The target is an RCK N-terminal domain-containing protein from Paenibacillus, possibly just one domain of it. Its binding site is formed by helices and neighbouring loops, mixing nonpolar side chains with polar and positively charged ones.

Target sequence: MNKERIAVVGSSEACINFIRQLLYRKLPFTVLTNNKQEAKRLHAIGASSIIQIQTGAAKIAIPEFAVQDVYIFESSLALSCRYLQICRQWTSGNIYIITHKWNPRAIYKGLGADHVIYTQAEEVGFLLADREPGE

Starting minibinder, 92 residues: NEEEKEERKRRRKAYKKRMKSAFKKVKSVLRANGKPSDYLFSEGDDLFSLEELEDAFENDDDDDEDVSDDDYLFLPKVFMNFLARIIKKILQ

All structures and binding outcomes here come from computation, not measurement. Each trial is compared with the baseline, the best design so far.

## Trial 1: Tyr72Val

What does Tyr72Val do to affinity for the target?

Result: It reduces predicted affinity. Tyr72, in the binder's third helix, only grazes target Ala78, yet with valine the binder cannot be placed reliably. Valine's low helix propensity may contribute. Tyrosine stays.

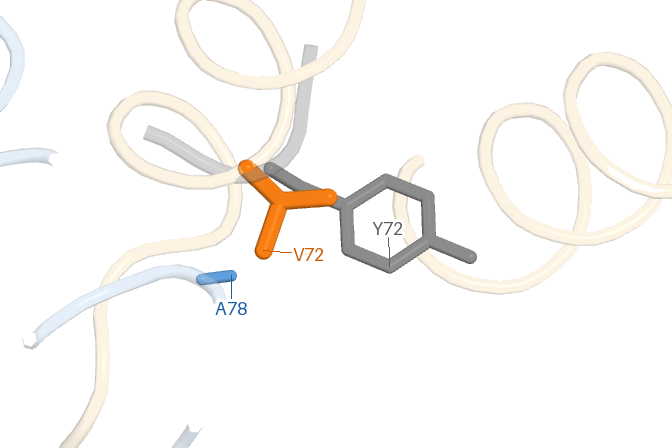
Tyr72Val beside target Ala78, with the old side chain gray, the new one orange and the target blue. The close-ups each come from a single predicted structure, whose polar contacts are dashed; the discussion ignores those that don't recur across predictions.

## Trial 2: Glu43Gln

Does Glu43Gln weaken or strengthen the association?

Result: Neither, by prediction. Glu43, in the binder's first strand, brushes target Ala106, whereas neutral glutamine rests against target Gly110. The charge seems dispensable, and the baseline stands.

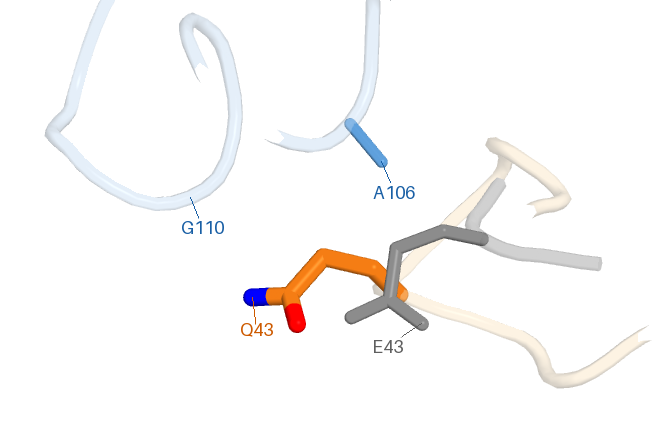
Glu43Gln with target Ala106 and Gly110.

## Trial 3: Asp60Glu

Is Asp60Glu worth making?

Result: Probably, yes; a gain in binding is predicted. This binder loop aspartate touches target Ser76 and Leu77 and hydrogen-bonds to the backbone of Leu77 and Ala78. Glutamate keeps these contacts and adds a hydrogen bond to Ser76, perhaps through its longer reach. It joins the baseline.

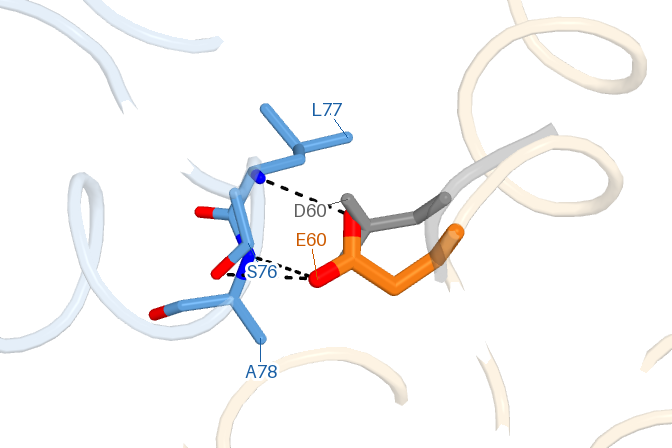
Asp60Glu with target Ser76, Leu77 and Ala78.

## Trial 4: Asp46Glu

Is binding stronger or weaker with Asp46Glu?

Result: Neither; it is modelled as about equal. Asp46, in the binder's second strand, lies against target Arg105. Glutamate also reaches target Ala106 and forms a salt bridge with Lys109, but binder Ala56 loses target Asn103, possibly offsetting the gain. Aspartate stays.

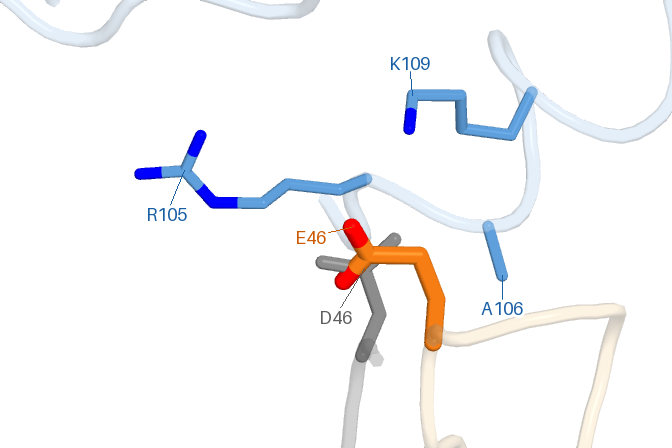
Asp46Glu with target Arg105, Ala106 and Lys109.

## Trial 5: Leu53Tyr

How does Leu53Tyr affect affinity?

Result: Computed affinity falls. Leu53, in the binder's second helix, meets target Ile107. Tyrosine keeps that contact and hydrogen-bonds to the backbone of target Ala106, but binder Asp46, Glu60 and Phe82 each lose a contact. The larger ring may disturb the fit, and leucine remains.

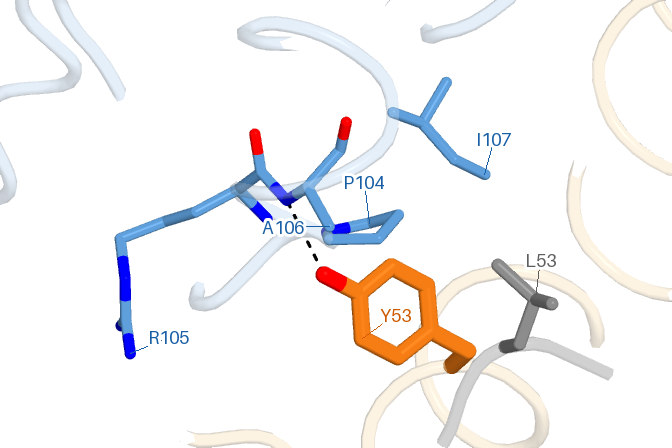
Leu53Tyr with target Pro104, Arg105, Ala106 and Ile107.

## Trial 6: Glu60Trp

Does Glu60Trp loosen or tighten the association?

Result: It is predicted to loosen it greatly. The loop glutamate hydrogen-bonds to target Ser76 and the backbone of Leu77 and Ala78; with tryptophan, no dependable bound arrangement emerges. A bulky ring presumably cannot replace a carboxylate's hydrogen-bond acceptors. Glutamate stays.

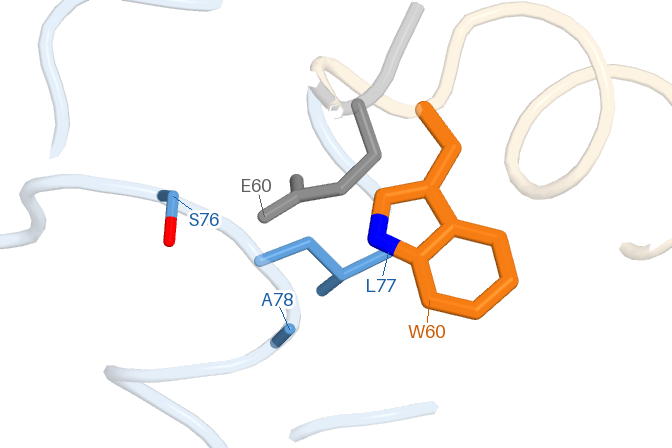
Glu60Trp with target Ser76, Leu77 and Ala78.

## Trial 7: Val78Thr

Would Val78Thr be worthwhile?

Result: Probably not; binding is predicted to fall. Both side chains reach target Leu111 from the third helix, and threonine adds a hydrogen bond to target Gln85 while other contacts shift. That bond may not repay putting a hydroxyl beside leucine. Valine stays.

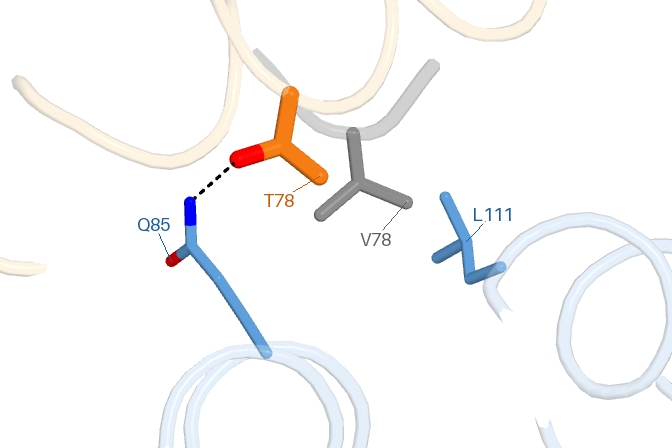
Val78Thr with target Gln85 and Leu111, the old binder overlaid on the new pose.

## Trial 8: Asp66Asn

Which describes binding with Asp66Asn: stronger or weaker?

Result: Stronger, by prediction. Either loop residue only skims target Asn34, while binder Glu43 gains contact with target Ala106. The contacts explain little, though removing a charge may ease repulsion within this acidic binder loop. The change is carried forward.

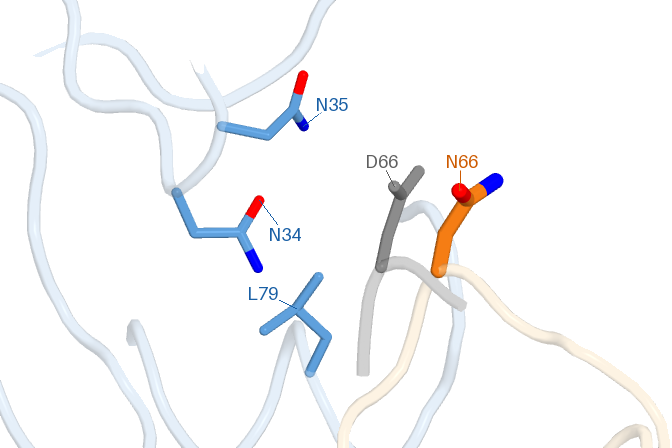
Asp66Asn with target Asn34, Asn35 and Leu79.

## Trial 9: Phe74Leu

What does Phe74Leu do to affinity?

Result: It raises predicted affinity. From the third helix, leucine meets target Cys81, Arg82 and Gln85, as phenylalanine does. Binder Phe48, Glu60 and Asn66 gain contacts with target Pro104, Ala78 and Asn34 respectively, while binder Glu43 loses contacts. The smaller side chain may let the binder settle better. It enters the baseline.

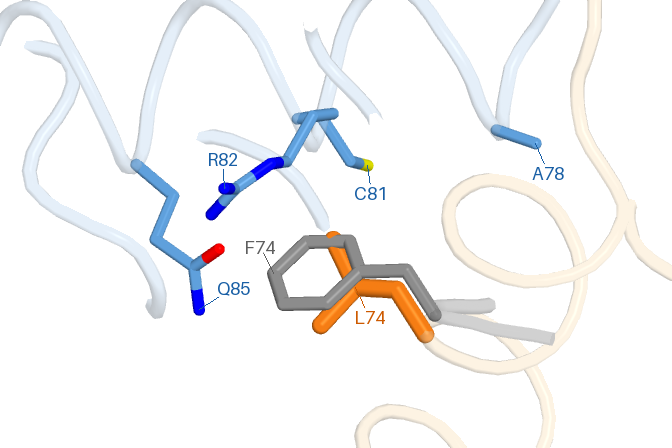
Phe74Leu with target Ala78, Cys81, Arg82 and Gln85.

## Trial 10: Tyr39Gln

Does Tyr39Gln weaken or strengthen the association?

Result: It weakens the modelled association. Neither loop residue touches the target consistently, but contacts shift elsewhere, with binder Phe48 leaving target Pro104. The effect is probably indirect. Tyrosine is retained.

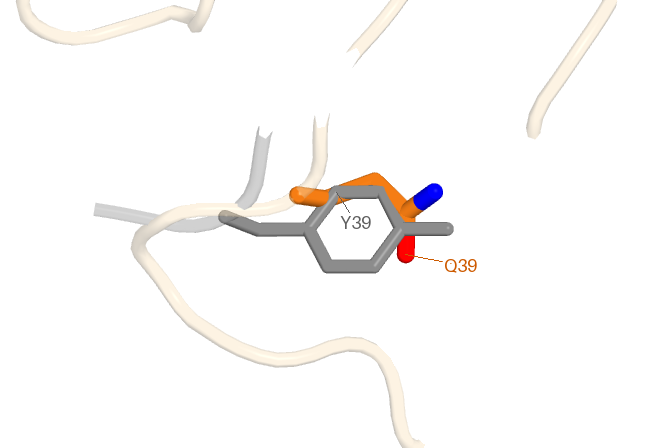
Tyr39Gln, with no target residue close enough to draw.

## Trial 11: Asp45Gly

Is Asp45Gly worth adopting?

Result: Probably not; weaker binding is expected. Glycine gives up this loop's faint contact with target Arg105, and neighbouring binder Asp46 loses that arginine too. Added flexibility may unsettle the loop, despite a new backbone hydrogen bond from binder Gly44 to target Lys109. Aspartate stays.

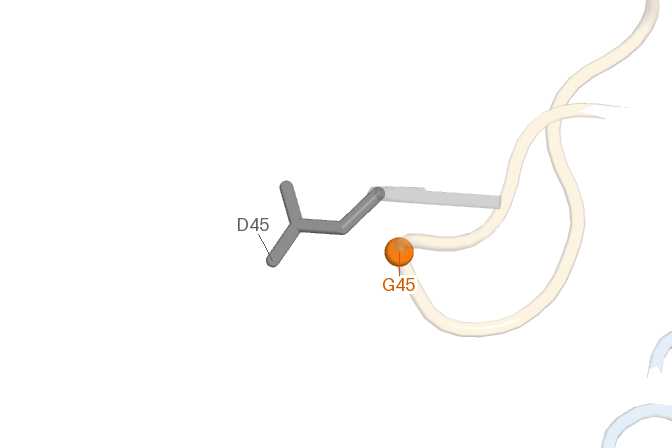
Asp45Gly, with no target residue near enough to show.

## Trial 12: Pro76Val

Stronger or weaker: how does the Pro76Val variant bind?

Result: Stronger binding is predicted. Neither residue makes lasting target contact, but binder Val67 now lies against target Ala78, while binder Glu60 loses its packing there. Replacing proline restores a backbone hydrogen-bond donor, which may steady the third helix. Valine joins the baseline.

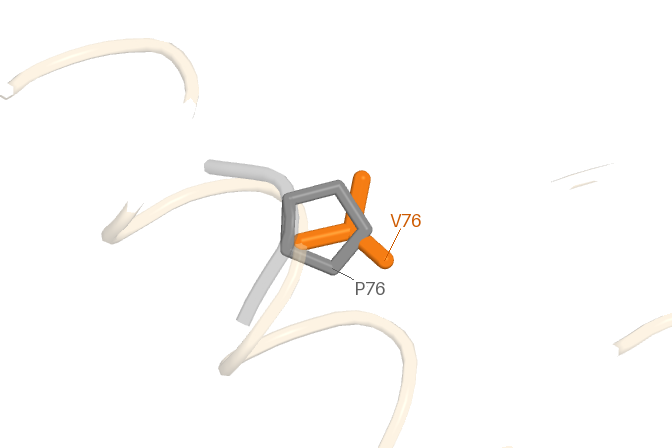
Pro76Val, with no target residue within drawing range.

## Trial 13: Ser28Lys

How does Ser28Lys affect affinity?

Result: It leaves computed affinity about the same. Neither side chain engages the target from this first-helix position, so the added charge apparently matters little. The baseline stands.

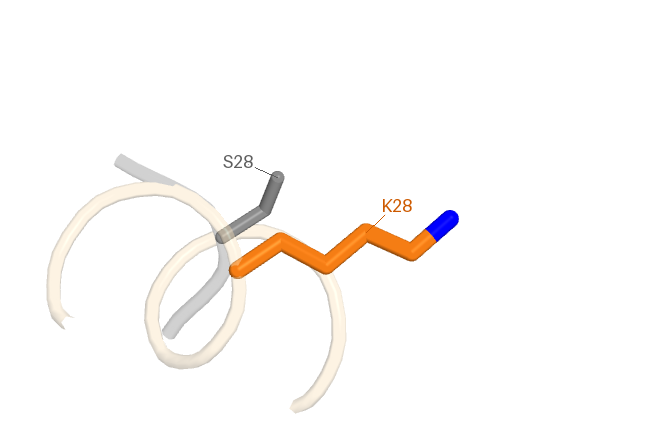
Ser28Lys, with no target residue close enough to show.

## Trial 14: Lys35His

Does Lys35His loosen or tighten the association?

Result: Neither, as modelled. This binder loop position has no persistent target partner before or after, consistent with the unchanged outcome. Lysine stays.

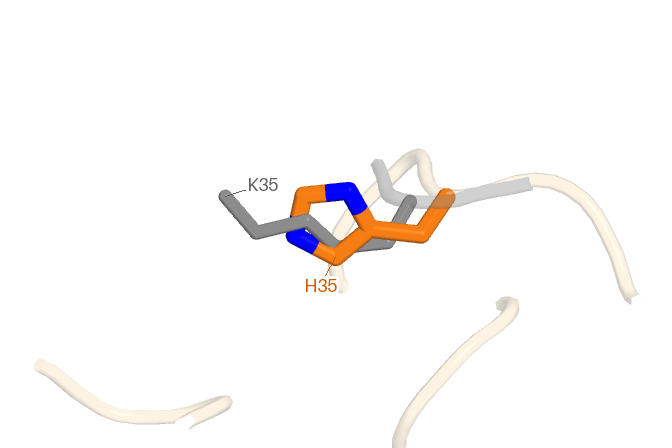
Lys35His, with no target residue near enough to draw.

## Trial 15: Phe82Leu

Would Phe82Leu pay off?

Result: Not for binding; little difference is expected. Phe82, in the third helix, covers target Ala106 and Ile107. Leucine keeps only Ile107, binder Leu53 gains target Pro104, and binder Asp46 loses its salt bridge to target Arg105. These shifts may balance. Phenylalanine remains.

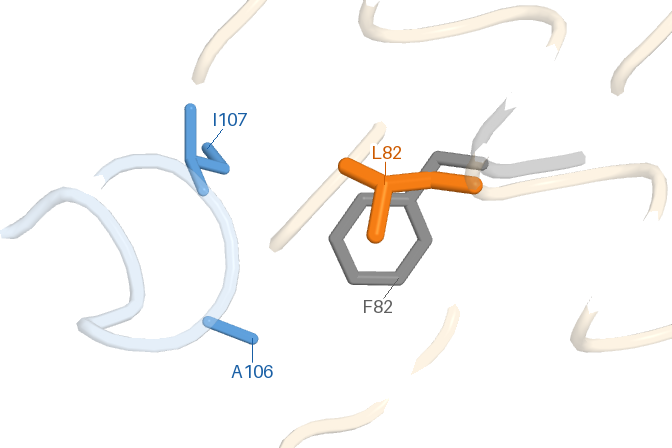
Phe82Leu with target Ala106 and Ile107.

## Trial 16: Val67Glu

Is binding stronger or weaker with Val67Glu?

Result: Far weaker, by prediction. This loop valine nestles against target Ala78 and Leu79. Glutamate loses Leu79 and hydrogen-bonds to target Ser76. New hydrogen bonds here and nearby apparently cannot compensate for putting charge on a nonpolar patch. Valine stays.

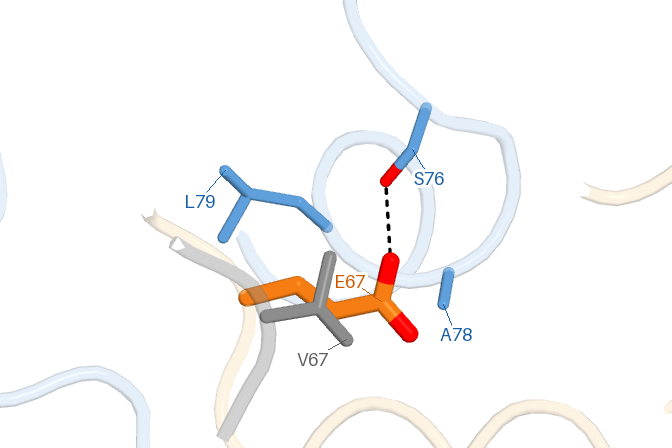
Val67Glu with target Ser76, Ala78 and Leu79.

## Trial 17: Leu75Thr

What does Leu75Thr do to affinity?

Result: It sharply reduces predicted affinity. Both residues contact target Leu77 and Ala78 from the third helix, so the partners alone do not explain it. Smaller, polar threonine probably covers this hydrophobic surface poorly and favors the helix less. Leucine stays.

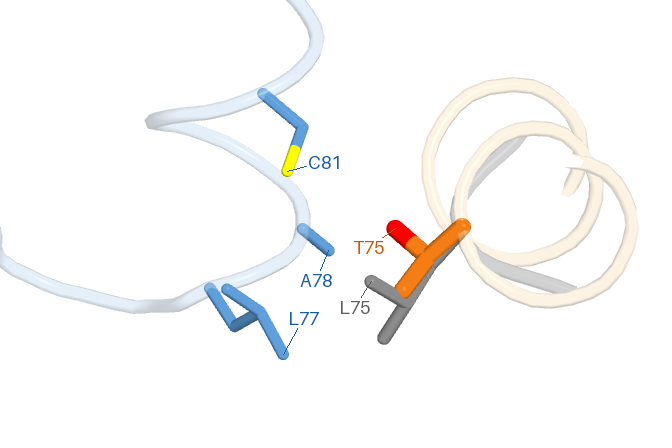
Leu75Thr with target Leu77, Ala78 and Cys81.

## The best design

The best design carries Asp60Glu/Asp66Asn/Phe74Leu/Pro76Val. It is predicted to bind far better than the start, with a confidently modelled interface.

Final sequence: NEEEKEERKRRRKAYKKRMKSAFKKVKSVLRANGKPSDYLFSEGDDLFSLEELEDAFENEDDDDENVSDDDYLLLVKVFMNFLARIIKKILQ

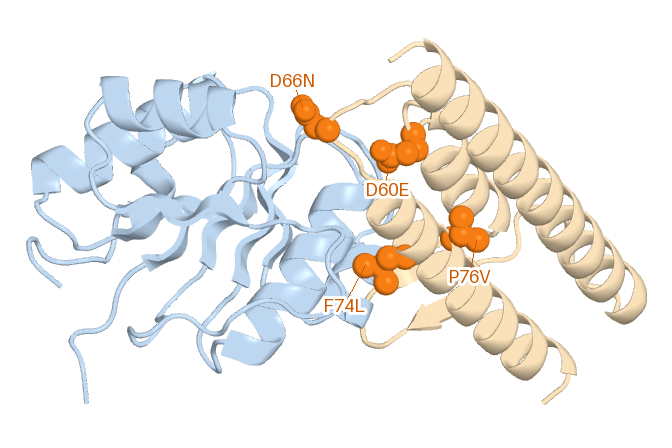
The final complex, with the target pale blue, the binder pale orange and side chains that differ from the start as orange spheres.

## What the predictions favor

The predictions favor nonpolar binder side chains over the target's nonpolar patches: Leu75 on Leu77 and Ala78, Val67 on Ala78 and Leu79, Val78 on Leu111, and Leu53 on Ile107. Binder Phe79, never varied, and Phe82 extend this surface. Leucine is preferred to phenylalanine at binder position 74 and does about as well at 82.

Among polar binder residues, they favor Glu60, bonding to the backbone of target Leu77 and Ala78, neutral Asn66 beside target Asn34, and either acidic residue at 46 beside target Arg105. Away from direct contact, valine is preferred to proline at binder position 76.

They disfavor polar replacements at binder positions 67, 75 and 78, bulky rings at 53 and 60, and the changes Tyr39Gln, Asp45Gly and Tyr72Val. An extra hydrogen bond is not expected to help here when it comes at the cost of a well-placed nonpolar side chain.